# Side-chain preferences of a minibinder against a bacterial glycoside hydrolase

A lone phenylalanine was the only aromatic residue in the largely helical site studied on this bacterial glycoside hydrolase family protein. All structures and outcomes below came from computational prediction rather than experiment.

Target sequence: MENIRRQLIRHEGLRLRPYKCSAGKITIGVGRNIEDRGITEAEAMVMLKNDIAGARADVDSLLDEFGIRKWELNQARLDALTNMAFNLGRKRLSGFKKMIAAIKDRNFDLAAAEMLNSKYARDVGQRAVELSNQLFSGKYQDQRG

Starting minibinder, 66 residues: MEKIFKLLRKFARSSSYYDFFASLLEYLFKRAKRNKKKAERLRRLANKVLRFFQRQLKKYLKKQKQ

Folding the sequences together gives this model.
Amino acid sequence: MENIRRQLIRHEGLRLRPYKCSAGKITIGVGRNIEDRGITEAEAMVMLKNDIAGARADVDSLLDEFGIRKWELNQARLDALTNMAFNLGRKRLSGFKKMIAAIKDRNFDLAAAEMLNSKYARDVGQRAVELSNQLFSGKYQDQRG
Amino acid sequence: MEKIFKLLRKFARSSSYYDFFASLLEYLFKRAKRNKKKAERLRRLANKVLRFFQRQLKKYLKKQKQ
């Protein structure tokens, strides 16, 4: 396994951004023709795991910046913020100053209202309804719908 | 204000989120009543939240007809 892995990386290269192979197909990684083959579910789950970890690190950093300890939020509320960071990035999330200030005051009703009073909420619609309710209630939302 | 409560009843019959919506607006108007310095800001926020939910309701009803 290790020898064939090194050989393929040497022959195909390791490219972390999309490119066109010699046959003109959109390709990434170690010669993966994603145009025709795509990715597997297992590969998508690894990408998601890494992306969630990054988004959570952004939330932790933001909470620290504003003096909010993460254990003051339950997991559902932390995950509402993580979902926002996943969608927006740290920079745009840090711009929700009134929402974050309300969270610091443990005023989750106000925090939810401030999330809904945003361009983000207008852009994503029902996603923002679900996230604001999760932030408001401290409970994961029912997926039946 | 009365128009808001009439709309809440219509929305409540057509949406699983009516409890969240009603609770959030009730909180904002109660807080505006208790905090005179922030009253205008809180009323404006409540109106923006109401408008957001009105837009979501319109989108939902449009999809139901298609």
């Amino acid at each position: 396994m290790e020898n064939i892995r090194r050989q393929l990386i040497r022959h195909e290269g390791l490219r972390l951004r999309p490119y066109k192979c010699s046959a003109g197909k959109i390709t990434i990684g170690v010669g993966r023709n994603i145009e025709d083959r795509g990715i597997t579910e297992a590969e998508a789950m690894v990408m998601l795991k890494n992306d969630i970890a990054g988004a959570r690190a952004d939330v932790d950093s933001l909470l620290d910046e504003f003096g909010i300890r993460k254990w003051e939020l339950n997991q559902a509320r932390l995950d509402a913020l993580t979902n926002m960071a996943f969608n927006l990035g740290r920079k745009r999330l840090s711009g929700f100053k009134k929402m974050i200030a309300a969270i610091k005051d443990r005023n989750f009703d106000l925090a939810a209202a401030e999330m809904l009073n945003s361009k983000y909420a207008r852009d994503v619609g029902q996603r923002a309804v679900e996230l604001s309710n999760q932030l408001f209630s401290g409970k994961y939302q029912d997926q039946r719908g | 204000m009365e128009k808001i409560f009439k709309l809440l009843r219509k929305f409540a019959r057509s949406s699983s989120y009516y409890d969240f919506f009603a609770s959030l607006l009730e909180y904002l108007f109660k807080r505006a009543k208790r905090n005179k310095k922030k009253a205008e800001r809180l009323r404006r926020l409540a109106n923006k939240v109401l408008r957001f939910f009105q837009r979501q309701l319109k989108k939902y009803l449009k999809k139901q007809k298609q």

That phenylalanine, target Phe136, met Phe20 and Ser23 of the binder's second helix. Binder Leu24 and Leu28, with Leu45 and Val49 from the third helix, gathered around target Ala113, while binder Phe52 covered target Leu116, Ala121 and Val129. Each variant was made from, and compared with, the best design so far, termed the working design.

## 1. R41Y

Introducing R41Y greatly raised the predicted affinity. In the third helix, binder Arg41 had formed a salt bridge with target Glu114 but lay against the similarly charged Lys98. Tyrosine still touched Lys98 and hydrogen-bonded to Glu114, so relief of charge repulsion probably contributed. This variant became the working design.

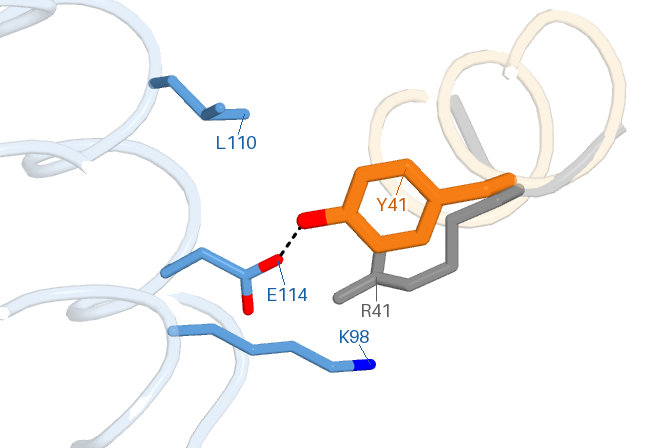
R41Y beside target Lys98, Leu110 and Glu114, with the old side chain gray, the new one orange and target residues blue. Only one of the repeated predictions is pictured each time, with dashes for its possible hydrogen bonds; the discussion ignores those that don't recur across predictions.

## 2. R31Y

With R31Y engineered in, the binder was modelled as an essentially unchanged partner. Arg31, in the second helix, had hydrogen-bonded to target Asn107, which tyrosine only grazed. That bond appeared dispensable, and the swap was not kept.

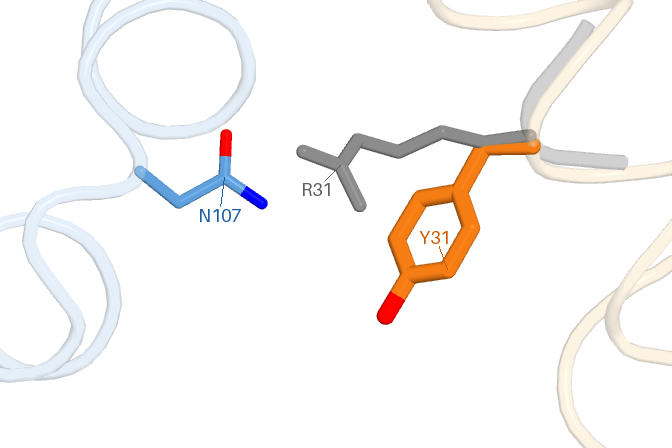
R31Y beside target Asn107.

## 3. S15D and L45R

The next variant paired S15D with L45R, which severely hurt predicted binding. Binder Ser15 had made no lasting contact, whereas Leu45 had rested on target Ala113, Glu114 and Asn117. The variant could not be placed reliably. A long, charged side chain plausibly suited the surface around Ala113 poorly, although neither swap was tested alone.

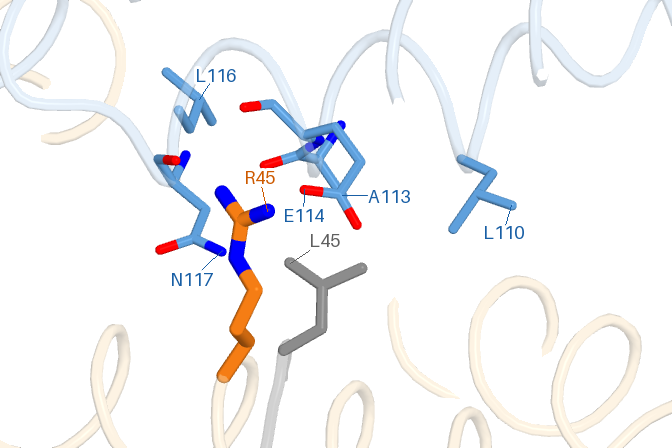
L45R laid onto the earlier design's pose, near target Ala113, Glu114 and Asn117.

## 4. F53V and Q56E

The variant carrying F53V and Q56E was expected to bind about as tightly as the working design. In the third helix, the smaller Val53 lost phenylalanine's contacts with target Leu116 and Val129, while Glu56 still touched Gly125 and hydrogen-bonded to Gln126. Binder Ser23 left target Phe136, but binder Phe21 reached Val129, perhaps compensating. Neither swap was retained.

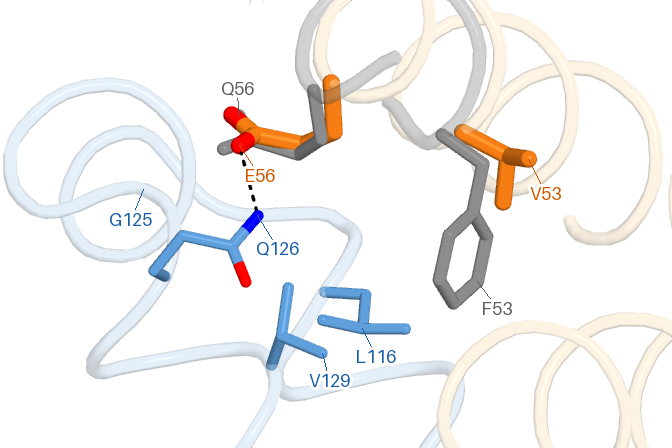
F53V and Q56E with target Leu116, Gly125, Gln126 and Val129.

## 5. E2K and S23A

Introducing E2K and S23A left the computed affinity much as it was. Binder position 2, in the first helix, had no stable target contact with either charge. Ala23 lay against target Phe136 as serine had, suggesting that the hydroxyl was unnecessary. The working design stood.

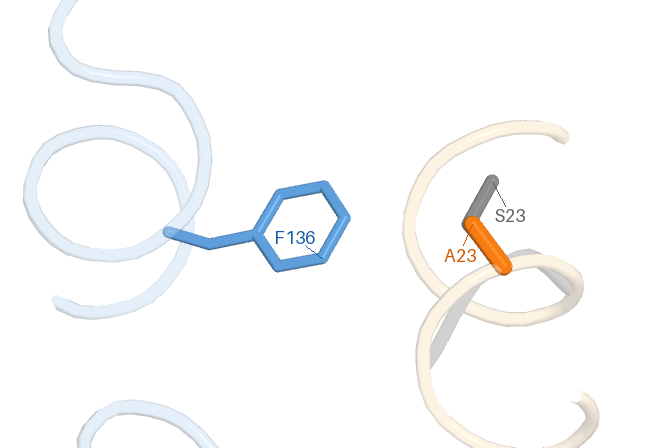
S23A beside target Phe136.

## 6. Y27W

With Y27W built in, the binder was predicted to be a comparable partner. In the second helix, tryptophan preserved the packing against target Asp109 and Leu110 and moved the hydrogen bond from Asn107 to Asp109. Binder Phe21 replaced Phe53 against target Leu116 and Val129, and binder Ser23 lost Phe136. These exchanges seemed to balance, and Tyr27 stayed.

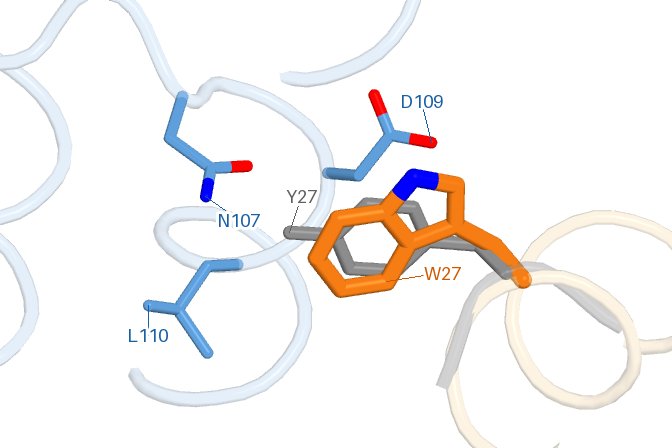
Y27W with target Asn107, Asp109 and Leu110.

## 7. Y17S and R55Y

Y17S and R55Y came next and made little difference to modelled binding. Binder Ser17 lost tyrosine's hydrogen bond to target Gln126 and scarcely reached Val129. Binder Arg55 had lain against the like-charged target Arg122, whereas Tyr55 made no persistent contact. Reduced repulsion may have offset the losses, or neither position mattered much. Both swaps were set aside.

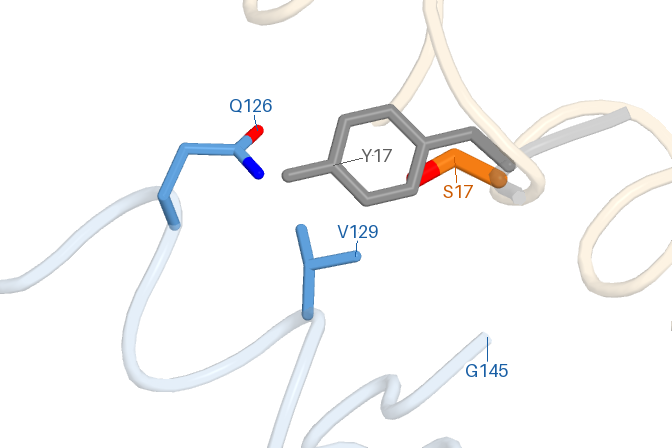
Y17S with target Gln126, Val129 and Gly145.

## 8. L42K

The L42K variant was expected to bind far more weakly than the working design. Leu42, in the third helix, had only brushed target Leu110, yet lysine left the binder without a dependable pose. So slight a contact did not explain the loss, though a charge may have disturbed nonpolar packing nearby.

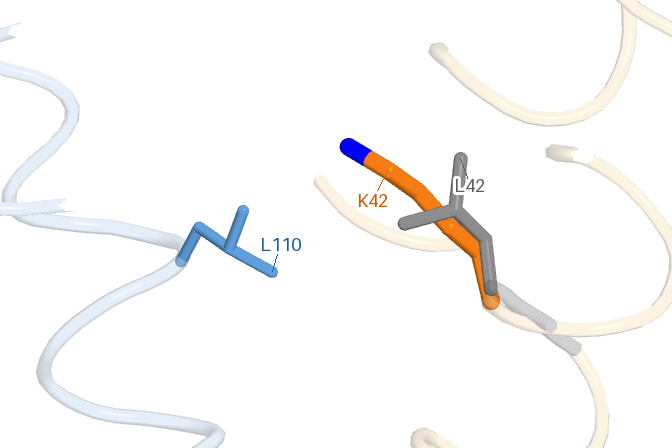
L42K beside target Leu110.

## 9. Y41S

Introducing Y41S roughly preserved the predicted affinity. Serine gave up tyrosine's contact with target Lys98 and its hydrogen bond to Glu114, while binder Arg31 settled against target Leu110. The earlier gain at position 41 therefore seemed to owe more to removing arginine than to tyrosine's own contacts. Tyr41 remained in the working design.

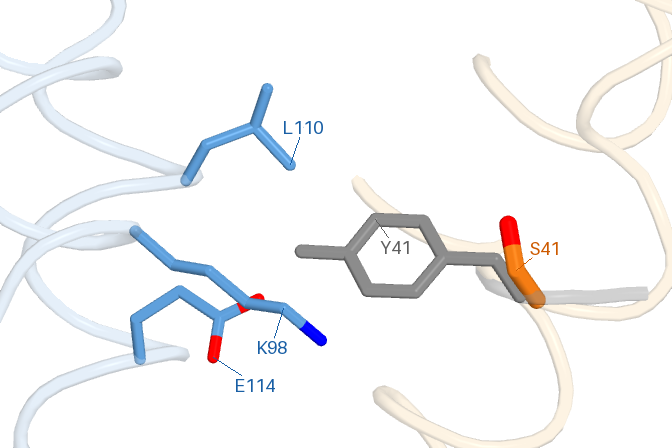
Y41S with target Lys98, Leu110 and Glu114.

## 10. Y27W and F53V

When Y27W and F53V were combined, the modelled binder was neither clearly tighter nor looser. Trp27 lay across target Asn107, Asp109 and Leu110, while Val53 withdrew from the interface. Binder Phe21 again met target Val129, possibly standing in for Phe53, and binder Gln56 lost its packing against Gly125. The pair was not adopted.

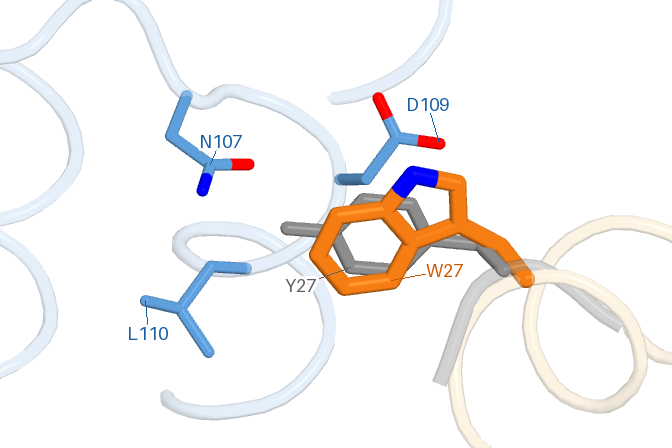
Y27W beside target Asn107, Asp109 and Leu110.

## 11. Y17L and F20H

The following pair, Y17L and F20H, hurt predicted binding. In the second helix, Leu17 still touched target Val129 but could not hydrogen-bond to Gln126. Binder Phe20 had spanned target Leu116, Val129, Ser132, Asn133 and Phe136, of which the smaller, more polar histidine kept only Asn133. Because losing Tyr17 had been tolerated earlier, F20H was the likelier cause, though it was not isolated.

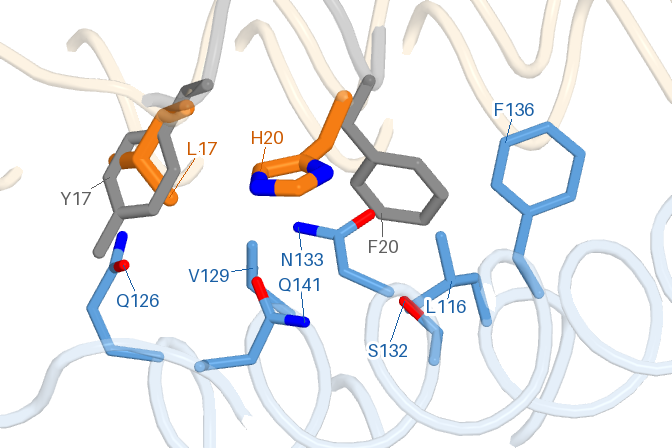
Y17L and F20H with target residues including Leu116, Gln126, Val129, Asn133 and Phe136.

## 12. S23V and L45H

The variant with S23V and L45H was expected to bind much more weakly. Binder Ser23 had touched target Phe136, and Leu45 had covered Ala113, Glu114 and Asn117; after the swaps, no credible arrangement emerged. Branched valine may have crowded Phe136, or polar histidine may have fitted poorly over Ala113. The earlier loss involving Leu45 pointed toward the latter without proving it.

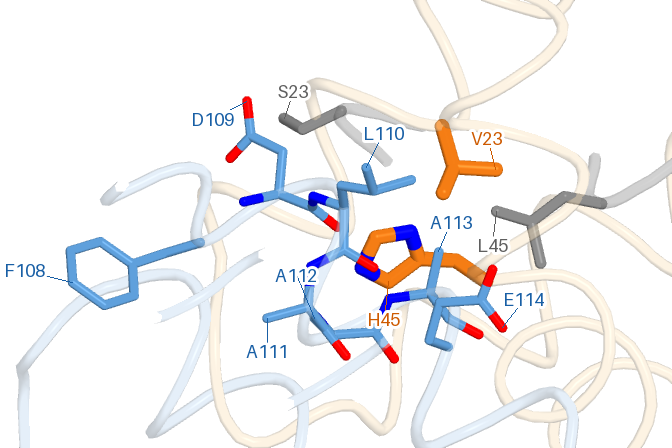
S23V and L45H laid onto the earlier design's pose, with target Phe108 through Glu114.

## 13. L28I and Q56F

Introducing L28I and Q56F raised the predicted affinity. Binder Ile28 only skimmed target Asp109, Leu110 and Ala113, where leucine had rested on Ala113. Phe56 traded glutamine's Gly125 contact and hydrogen bond to the Gln126 backbone for packing against Gln126 and Val129. Binder Phe21, Leu24 and Arg31 gained contact with target Val129, Ala112 and Leu110, respectively, while binder Phe53 left Leu116 and Val129.

Better nonpolar coverage around Val129 was a plausible reason, but the swaps could not be credited separately. Both entered the working design.

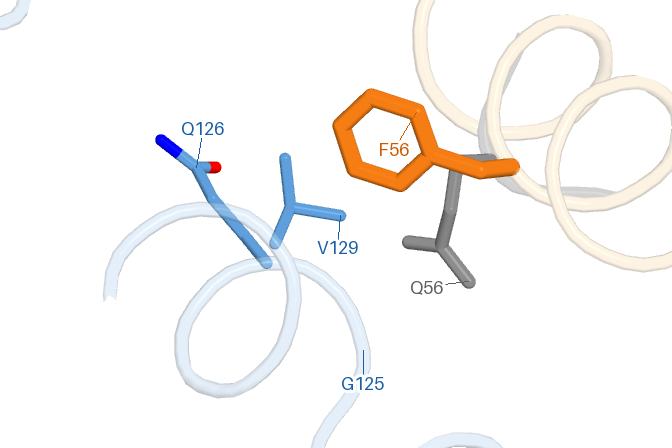
Q56F with target Gly125, Gln126 and Val129.

## 14. Y41F

With Y41F engineered in, the binder was predicted to be a far looser partner. Phenylalanine lacked the hydroxyl through which Tyr41 had bonded to target Glu114, and the binder's placement became uncertain. Serine had been tolerated without that bond, albeit in the previous working design, so the lost bond was an incomplete explanation. A preference for an uncharged side chain bearing a polar group would fit every residue tried here.

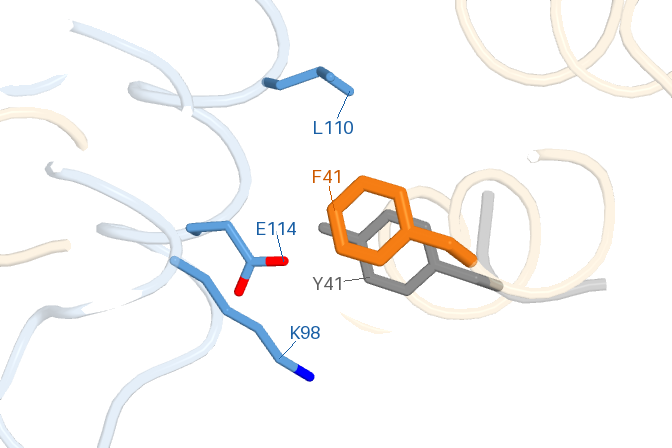
Y41F laid onto the earlier design's pose, near target Lys98, Leu110 and Glu114.

## 15. Y60W

Y60W came next and hardly changed computed binding. Neither aromatic residue, late in the third helix, engaged the target consistently, so the larger ring presumably had little to add. Tyr60 was kept.

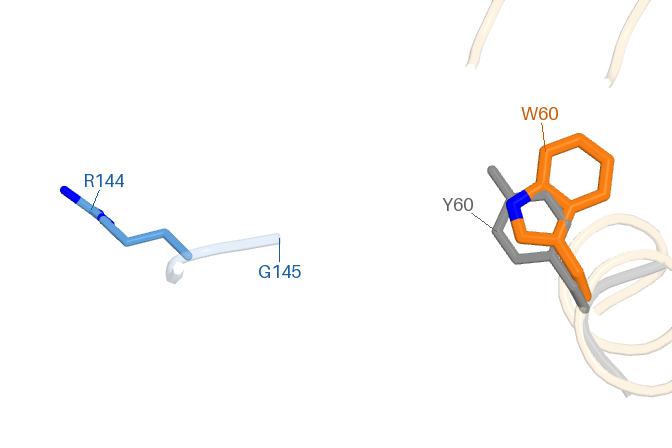
Y60W with target Arg144 and Gly145.

## 16. L7K and L42Y

The variant bearing L7K and L42Y was expected to bind about as tightly as the working design. Position 7, in the first helix, stayed outside the interface, while Tyr42 made fuller contact with target Leu110 than leucine had. Position 42 thus appeared to accept bulk more readily than positive charge. Neither swap was carried forward.

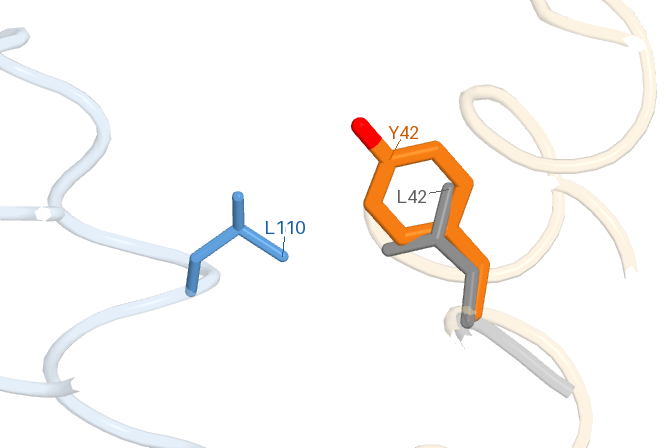
L42Y beside target Leu110.

## The resulting design and the target's preferences

The best design carried L28I, R41Y and Q56F. Its interface was modelled with confidence, and its predicted binding far exceeded that of the start.

Final sequence: MEKIFKLLRKFARSSSYYDFFASLLEYIFKRAKRNKKKAEYLRRLANKVLRFFQRFLKKYLKKQKQ

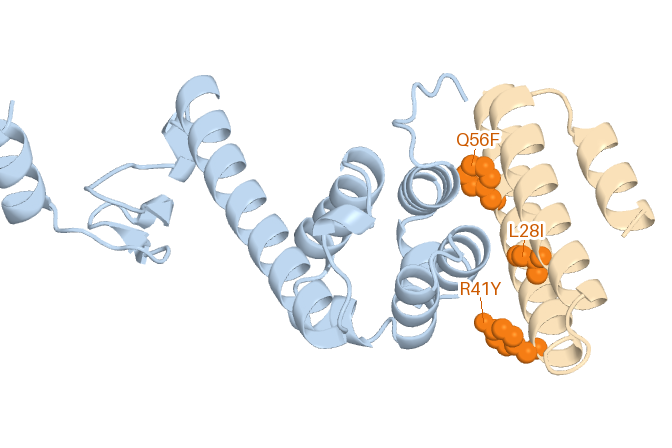
The final complex, with the target pale blue, the binder pale orange and the side chains changed by L28I, R41Y and Q56F as orange spheres.

The predictions favored a hydrophobic face on the binder's second and third helices. Aromatic Phe20, Phe21, Phe52 and Phe56 surrounded target Val129, with Phe20 extending to Phe136, while aliphatic Leu24, Leu45 and Val49 covered target Ala113. The benefit of Phe56 was seen only together with Ile28. Opposite target Lys98 and Glu114, binder position 41 fared best with a neutral, hydroxyl-bearing tyrosine or serine. Binder position 23 accepted small residues and position 27 either large aromatic tried, while positions 17, 31, 53 and 55 appeared permissive.

The predictions argued against arginine or phenylalanine at binder position 41 and lysine at 42. On the less direct evidence of paired swaps, they also disfavored histidine at 20 and charged or polar replacements for Leu45.